Researcher: The target is a DUF86 domain-containing protein from the DPANN group.

Target sequence: MMDAKKKILSKLEEMNRYLGELEDILPEKEREYLRDLTIRRACEKTVESAIEAVISIISIVVSSNKLGLPQSEDDLIDTIEKKKILSQETAEKIRQMKGFRNILVHKYGEIDDALSYQFLTEEIDDFSQFEKEIKACLASQQL

Starting binder: MSEDEELFRSVVEAIEKAMARDDLAELEKIYRELEARRGDQVFDDLLGVFYFFVGRWRKRKRQ

Predicted starting complex, target first:
């Protein structure tokens, strides 16, 4: 049993715990999200953590498969897409996730809270597709 | 007020203005400028932000 495989599966579990927490706290109505600062901050931190788990998984896959020495998160995503471990569609969604996380973490400007709510409600399936594709890679054992 | 914060704000404003005007040529120009500077953390962050805003903008246009 490969050490990298255990790390990847553990990180997928971590990702899913954050997504479960997000589902529990995210209001069903946009107006509730828009008017509740505490809810917004909780959702933002929770999804940030889920996105960081995604990037960490990609880093482990690239490193463990000796796919190169990427110099940035964008290089990581490009590499895993080029190697066909992630589909083009999934890689594009992860680039969007990274962008959302960067706004939240670096505080460069204010994010439109309505856009945040739309992202949180409409794109959560992107994590599920990511997990499906990673697990397919692990099952194929193309190491 | 940091130089990185000013650059970030300026680029985000440029992206938003281009999207509001449906100016695909300007968006492509911004993309190329960010892509040319890959490896620099500030530009890597901005490239991610570009993907986020433009991805959402494309989805709204289709609907």
């Amino acid at each position: 049993m490969m050490d990298a495989k255990k790390k990847i599966l553990s990180k997928l579990e971590e990702m899913n715990r954050y997504l479960g927490e997000l589902e529990d706290i995210l209001p069903e109505k946009e107006r509730e999200y828009l008017r509740d600062l505490t809810i917004r901050r909780a959702c933002e931190k929770t999804v940030e953590s889920a996105i960081e788990a995604v990037i960490s998984i990609i880093s482990i896959v690239v490193s463990s498969n000796k796919l190169g020495l990427p110099q940035s998160e964008d290089d990581l995503i490009d590499t895993i897409e080029k190697k066909k471990i992630l589909s083009q569609e999934t890689a594009e969604k992860i680039r969007q996730m990274k962008g959302f996380r960067n706004i939240l973490v670096h505080k460069y400007g204010e994010i439109d809270d309505a856009l945040s709510y739309q992202f949180l409600t409409e794109e959560i399936d992107d994590f599920s597709q990511f997990e499906k594709e990673i697990k397919a890679c692990l099952a194929s054992q193309q190491l | 007020m940091s130089e990185d914060e000013e650059l970030f704000r300026s680029v985000v404003e440029a992206i938003e203005k281009a999207m509001a005007r449906d100016d695909l040529a300007e968006l492509e120009k911004i993309y190329r400028e960010l892509e040319a500077r890959r490896g620099d953390q500030v530009f890597d962050d901005l490239l991610g932000v570009f993907y986020f805003f433009v991805g959402r903008w494309r989805k709204r246009k289709r609907q």

Modeller: All structures and binding outcomes here are computed predictions, not measurements.

Researcher: How do F to W at binder position 52 and K to G at position 59 affect binding?

Modeller: Negatively, by prediction. Binder F52 lies against target G99, F100, I103, I111 and F119, while binder K59 forms a salt bridge with target E123. The variant has no reliable bound arrangement. Tryptophan may be too bulky, or glycine may cost a charge pair and loosen the helix. The starting binder remains the working design.

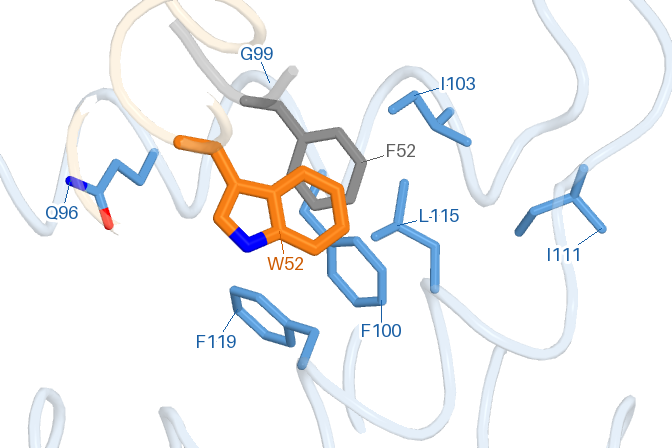
F to W at position 52, with the old side chain gray, the new one orange and target residues, including F100, I103 and F119, blue. Here and below, any dashes link polar atoms that lie close in one sampled model; the description keeps to bonds found in a majority of the models.

Researcher: Does G to L at position 48 reduce affinity?

Modeller: No, predicted affinity stays about level. Glycine, in the binder's third helix, only grazes the target, whereas leucine rests against target R95 and K98. Other contacts come and go, including the loss of binder R38's salt bridge to target D75, perhaps cancelling the gain. The mutation is not kept.

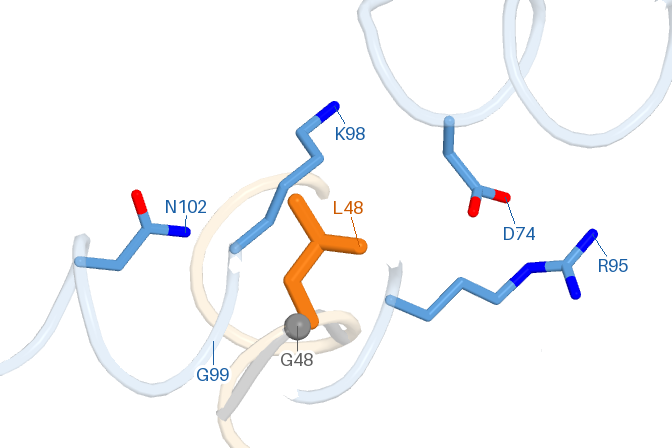
G to L at position 48, with target R95, K98 and G99.

Researcher: Do R to M at position 56 and N in place of R at position 60 make a weaker binder?

Modeller: A stronger one, in fact, as modelled. Binder position 56 gives up salt bridges to target E122 and E123 and a hydrogen bond to Q118, and its methionine settles against target L115, Q118 and F119. Binder position 60, previously without a lasting contact, now hydrogen-bonds to target Q118. Covering nonpolar surface while replacing that bond plausibly helps, though neither mutation can be credited alone. Both enter the working design.

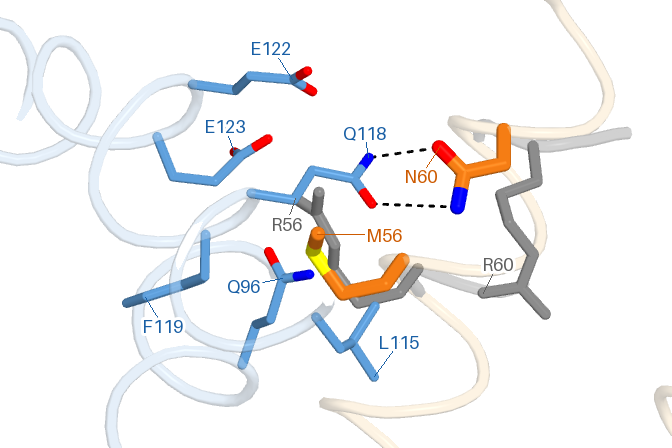
R to M at position 56 and R to N at position 60, with target L115, Q118 and F119.

Researcher: What is the effect of D to Q at position 44 with F to L at position 52?

Modeller: Strongly negative for predicted binding, with no dependable placement on the target. Binder D44 sits near the likewise negative target D74, so removing its charge looks harmless. Leucine, however, may underfill the broad patch around target F100, I103 and F119 that binder F52 covers. The pair leaves that unproven, and both are dropped.

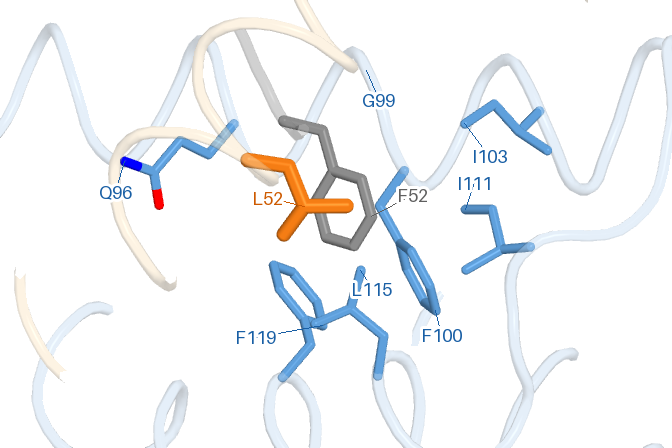
F to L at position 52, with target F100, I103 and F119.

Researcher: Does M to W at position 56 lower affinity?

Modeller: Yes, predicted affinity falls sharply, and no trustworthy complex emerges. Flexible methionine fits against target L115, Q118 and F119, where a large, rigid ring system probably cannot. Being hydrophobic is apparently not enough. The working design keeps M56.

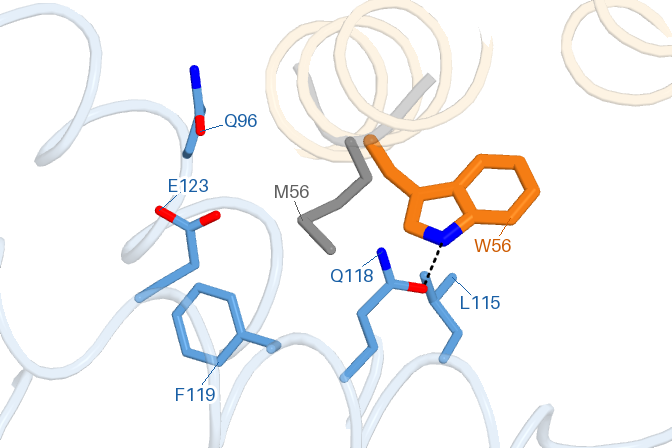
M to W at position 56, with target L115, Q118 and F119.

Researcher: I wonder whether D to N at position 4 with K to R at position 59 weakens the binder.

Modeller: It is predicted to be no weaker, just equivalent. Binder N4 reaches target Y108, where aspartate has no stable contact. Binder R59 keeps lysine's salt bridge to target E122 and trades E123 for D126, but also approaches the positive target K93. These changes may balance out, and neither is carried forward.

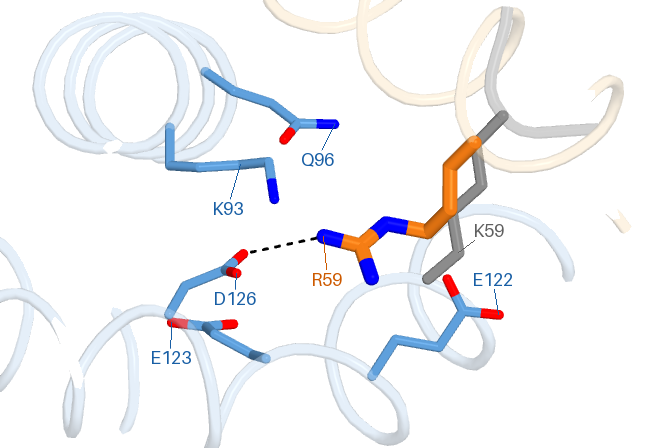
K to R at position 59, with target K93, E122, E123 and D126.

Researcher: What is the effect of F to K at position 8?

Modeller: Neutral, by prediction. Both side chains lean on target Y108 from the binder's first helix, so lysine's carbon chain may stand in for the ring. Binder L46 and V49 also pick up contact with that tyrosine, without a net benefit. The working design keeps F8.

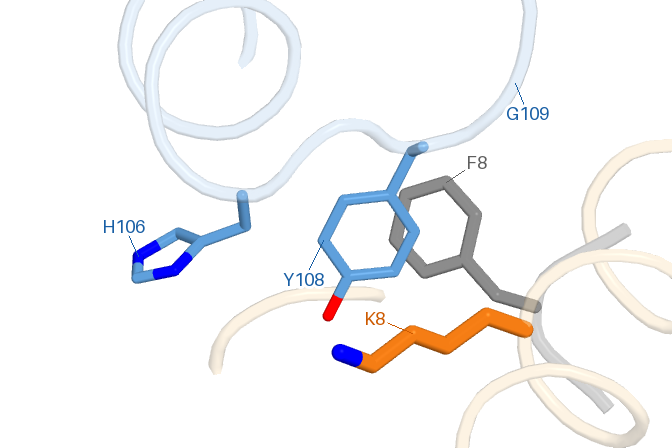
F to K at position 8, with target H106, Y108 and G109.

Researcher: Do R to K at position 38 and Y to G at position 51 reduce affinity?

Modeller: Yes, they reduce computed affinity. From a binder loop, R38 touches target D74 and forms salt bridges with D75 and D78, while binder Y51 lies against target R95. Neither replacement holds a lasting contact. Lysine's shorter reach could matter, as could the missing ring or glycine's flexibility within a helix. Both mutations are discarded.

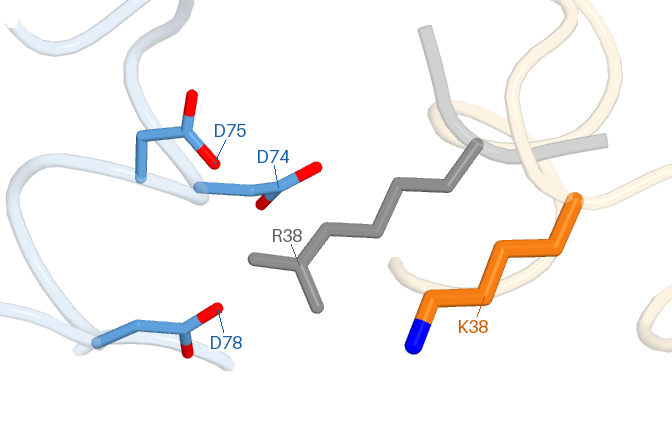
R to K at position 38, with target D74, D75 and D78.

Researcher: Is the binder weaker with F to H at position 8 and F to A at position 52?

Modeller: Yes, much weaker in the prediction, which finds no convincing way for it to dock. Alanine's methyl group can hardly replace a ring spanning target G99, F100, I103 and F119. Since binder position 8 tolerates lysine beside target Y108, position 52 is the likelier cause, though histidine may contribute. The working design is unchanged.

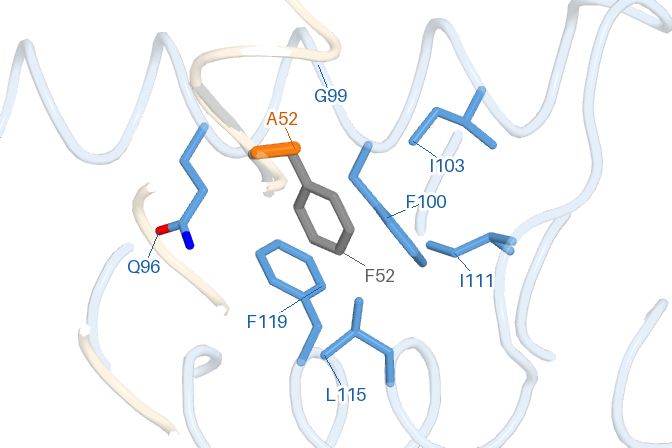
F to A at position 52, laid onto the earlier design's pose, with target F100, I103 and F119.

Researcher: What effect does D to G at position 44 have on binding?

Modeller: A positive one, as modelled. The binder's aspartate puts a negative charge near target D74. Glycine removes it and makes a backbone hydrogen bond to target K98. Binder D45 also gains packing and a backbone hydrogen bond with target N102, and binder F8 meets target H106. Relief of repulsion probably lets this region sit more snugly. G44 joins the working design.

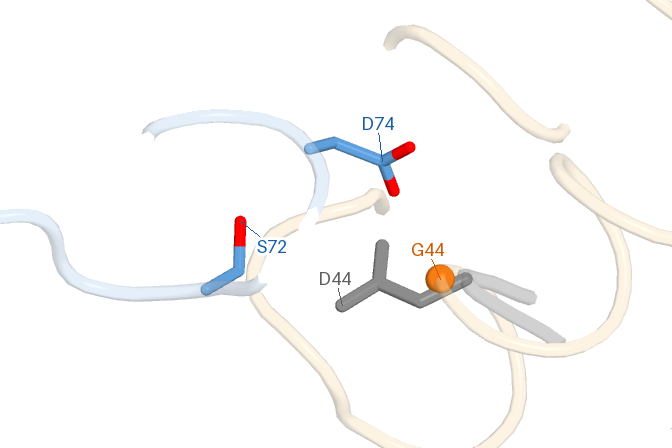
D to G at position 44, with target S72 and D74.

Researcher: Does R to K at position 38, paired with V to N at position 49, reduce affinity?

Modeller: Yes, the expected drop is large. Binder K38 retains the salt bridge to target D78 but loses D74 and D75. Binder N49 still touches target I103, now pressing a polar amide against a nonpolar side chain, which is probably costly. The backbone hydrogen bonds to target K98 and N102 also disappear, although another bond to N102 forms. The blame cannot be divided, and neither mutation stays.

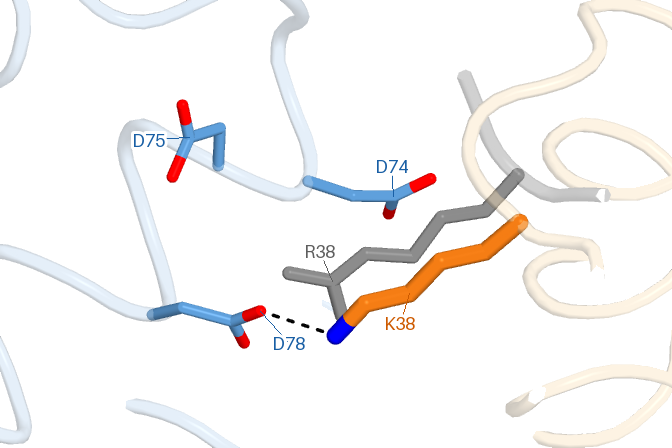
R to K at position 38, with target D74, D75 and D78.

Researcher: Would M to E at position 56 and N to E at position 60 make it a weaker binder?

Modeller: Yes, far weaker by prediction. Binder E56 touches target L115 and hydrogen-bonds to Q118, but loses methionine's contact with F119 and brings negative charge near target E122 and E123. Binder E60 only brushes target Q118, losing asparagine's hydrogen bond. Repulsion and poorer nonpolar coverage are plausible causes. The working design keeps M56 and N60.

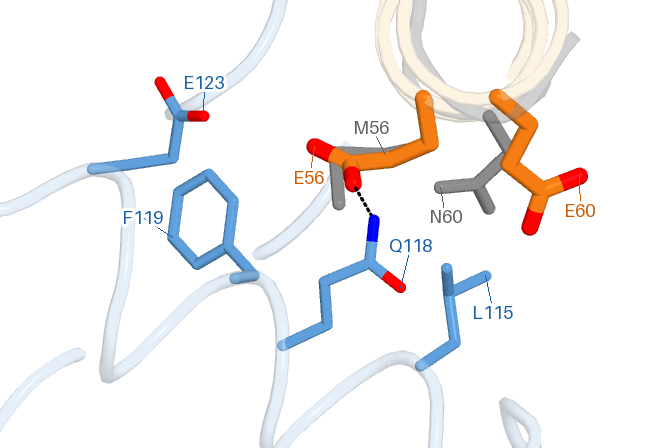
M to E at position 56 and N to E at position 60, with target L115, Q118, F119 and E123.

Researcher: Briefly, what is the effect of Q to N at position 63?

Modeller: Neutral for predicted binding. The glutamine at the binder's tail hardly reaches target E122, and the shorter asparagine has no persistent partner, so there seems little to lose. The mutation is not adopted.

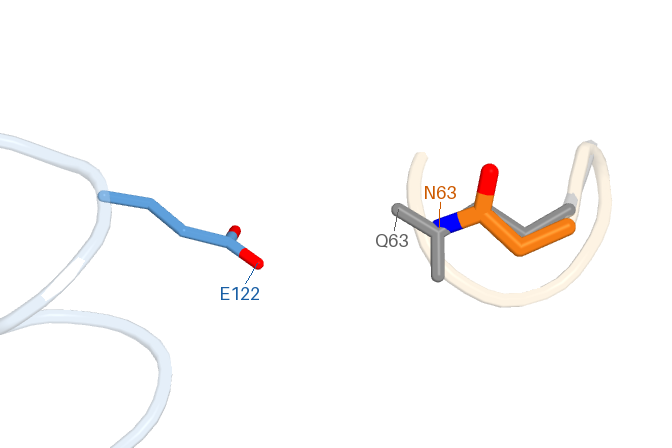
Q to N at position 63, with target E122.

Researcher: Does F to H at position 52 lower affinity?

Modeller: Yes, modelled affinity drops greatly. Histidine still meets target Q96, G99, F100, I103 and F119, but no longer I111 or L115. Its smaller, more polar ring probably suits this largely nonpolar patch poorly, even with most contacts intact. As a lone mutation, it shows that binder position 52 itself matters. F52 stays.

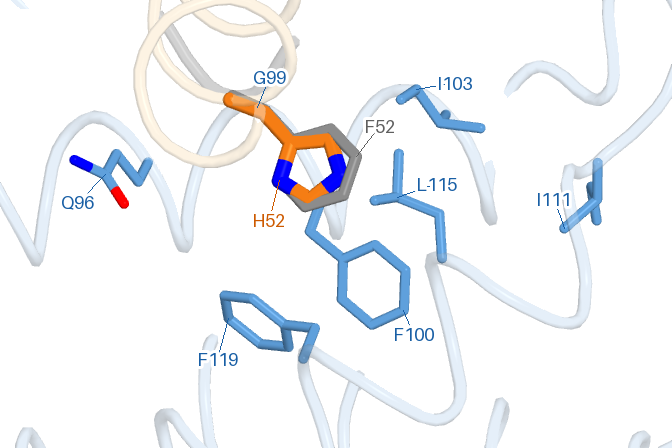
F to H at position 52, with target F100, I103, I111, L115 and F119.

Researcher: I wonder whether G to M at position 48 makes the binder weaker.

Modeller: It is predicted to be stronger, in fact. Methionine lies against target R95 and K98, which glycine only skims, and binder V49 gains contact with target G99, although binder G44 loses its hydrogen bond to target K98. Leucine reaches the same two residues without benefit, so contacts alone do not explain the difference. Methionine's flexibility may help, or the mutations adopted since may matter. M48 enters the working design.

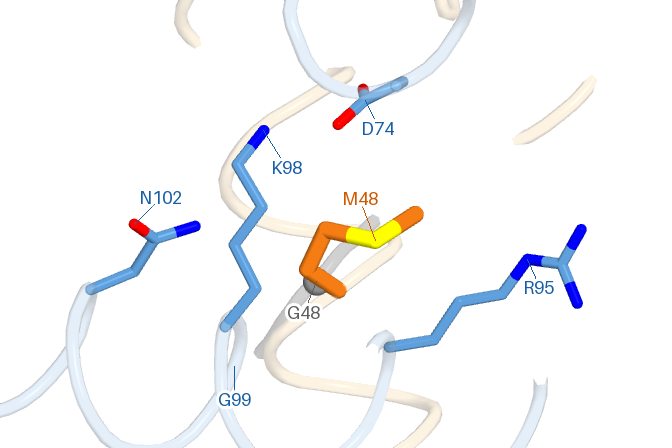
G to M at position 48, with target R95, K98 and G99.

Researcher: What is the effect of Y to T at position 51?

Modeller: Negative, according to the prediction. Threonine keeps tyrosine's contact with target R95 and adds Q96, so the contacts offer no clear reason. A flat ring may cover arginine better, and branched threonine tends to be less comfortable in a helix. The working design retains Y51.

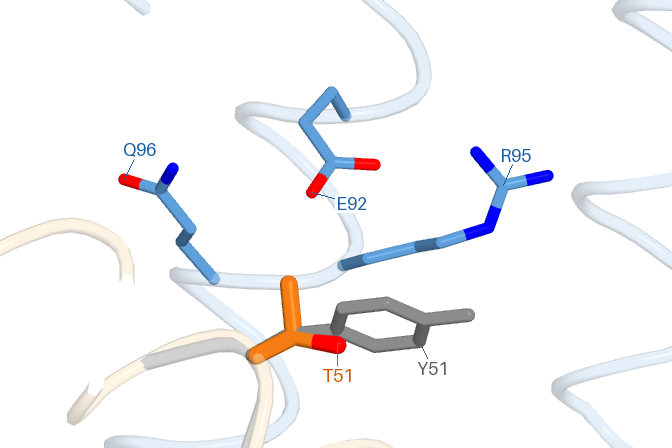
Y to T at position 51, with target E92, R95 and Q96.

Researcher: Which design comes out best overall?

Modeller: The one carrying D to G at position 44, G to M at position 48, R to M at position 56 and R to N at position 60. It is predicted to bind far better than the start, with a confidently modelled interface.

Its sequence: MSEDEELFRSVVEAIEKAMARDDLAELEKIYRELEARRGDQVFGDLLMVFYFFVGMWRKNKRQ

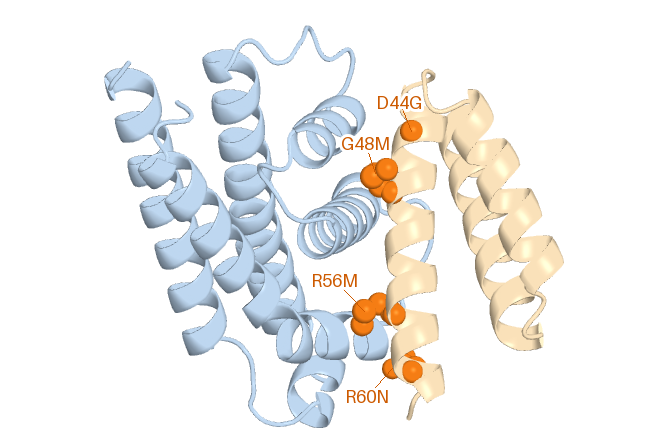
The whole final complex, with the target pale blue, the binder pale orange and side chains that differ from the start as orange spheres.

Researcher: What does this target want from a binder?

Modeller: The predictions favor a closely fitted nonpolar face on the binder's third helix. At its center is F52, against target G99, F100, I103, L115 and F119. Every variant replacing it fares worse, although only histidine appears alone. Binder V49 and F53 add coverage of target I103. Flexible methionines suit binder position 48, beside target R95 and K98, and position 56, beside target L115 and F119, while tyrosine is preferred at binder position 51 against target R95.

Polar contacts surround that face: binder R38 pairs with target D78, binder D45 with target N102 and H106, binder K59 with target E122 and E123, and binder N60 with target Q118. Binder positions 8 and 63 tolerate the single changes tried.

The predictions argue against aspartate at binder position 44, near target D74, and against tryptophan at position 56. With less certainty, because the mutations come in pairs, they also disfavor acidic side chains at binder positions 56 and 60 and a polar one at position 49.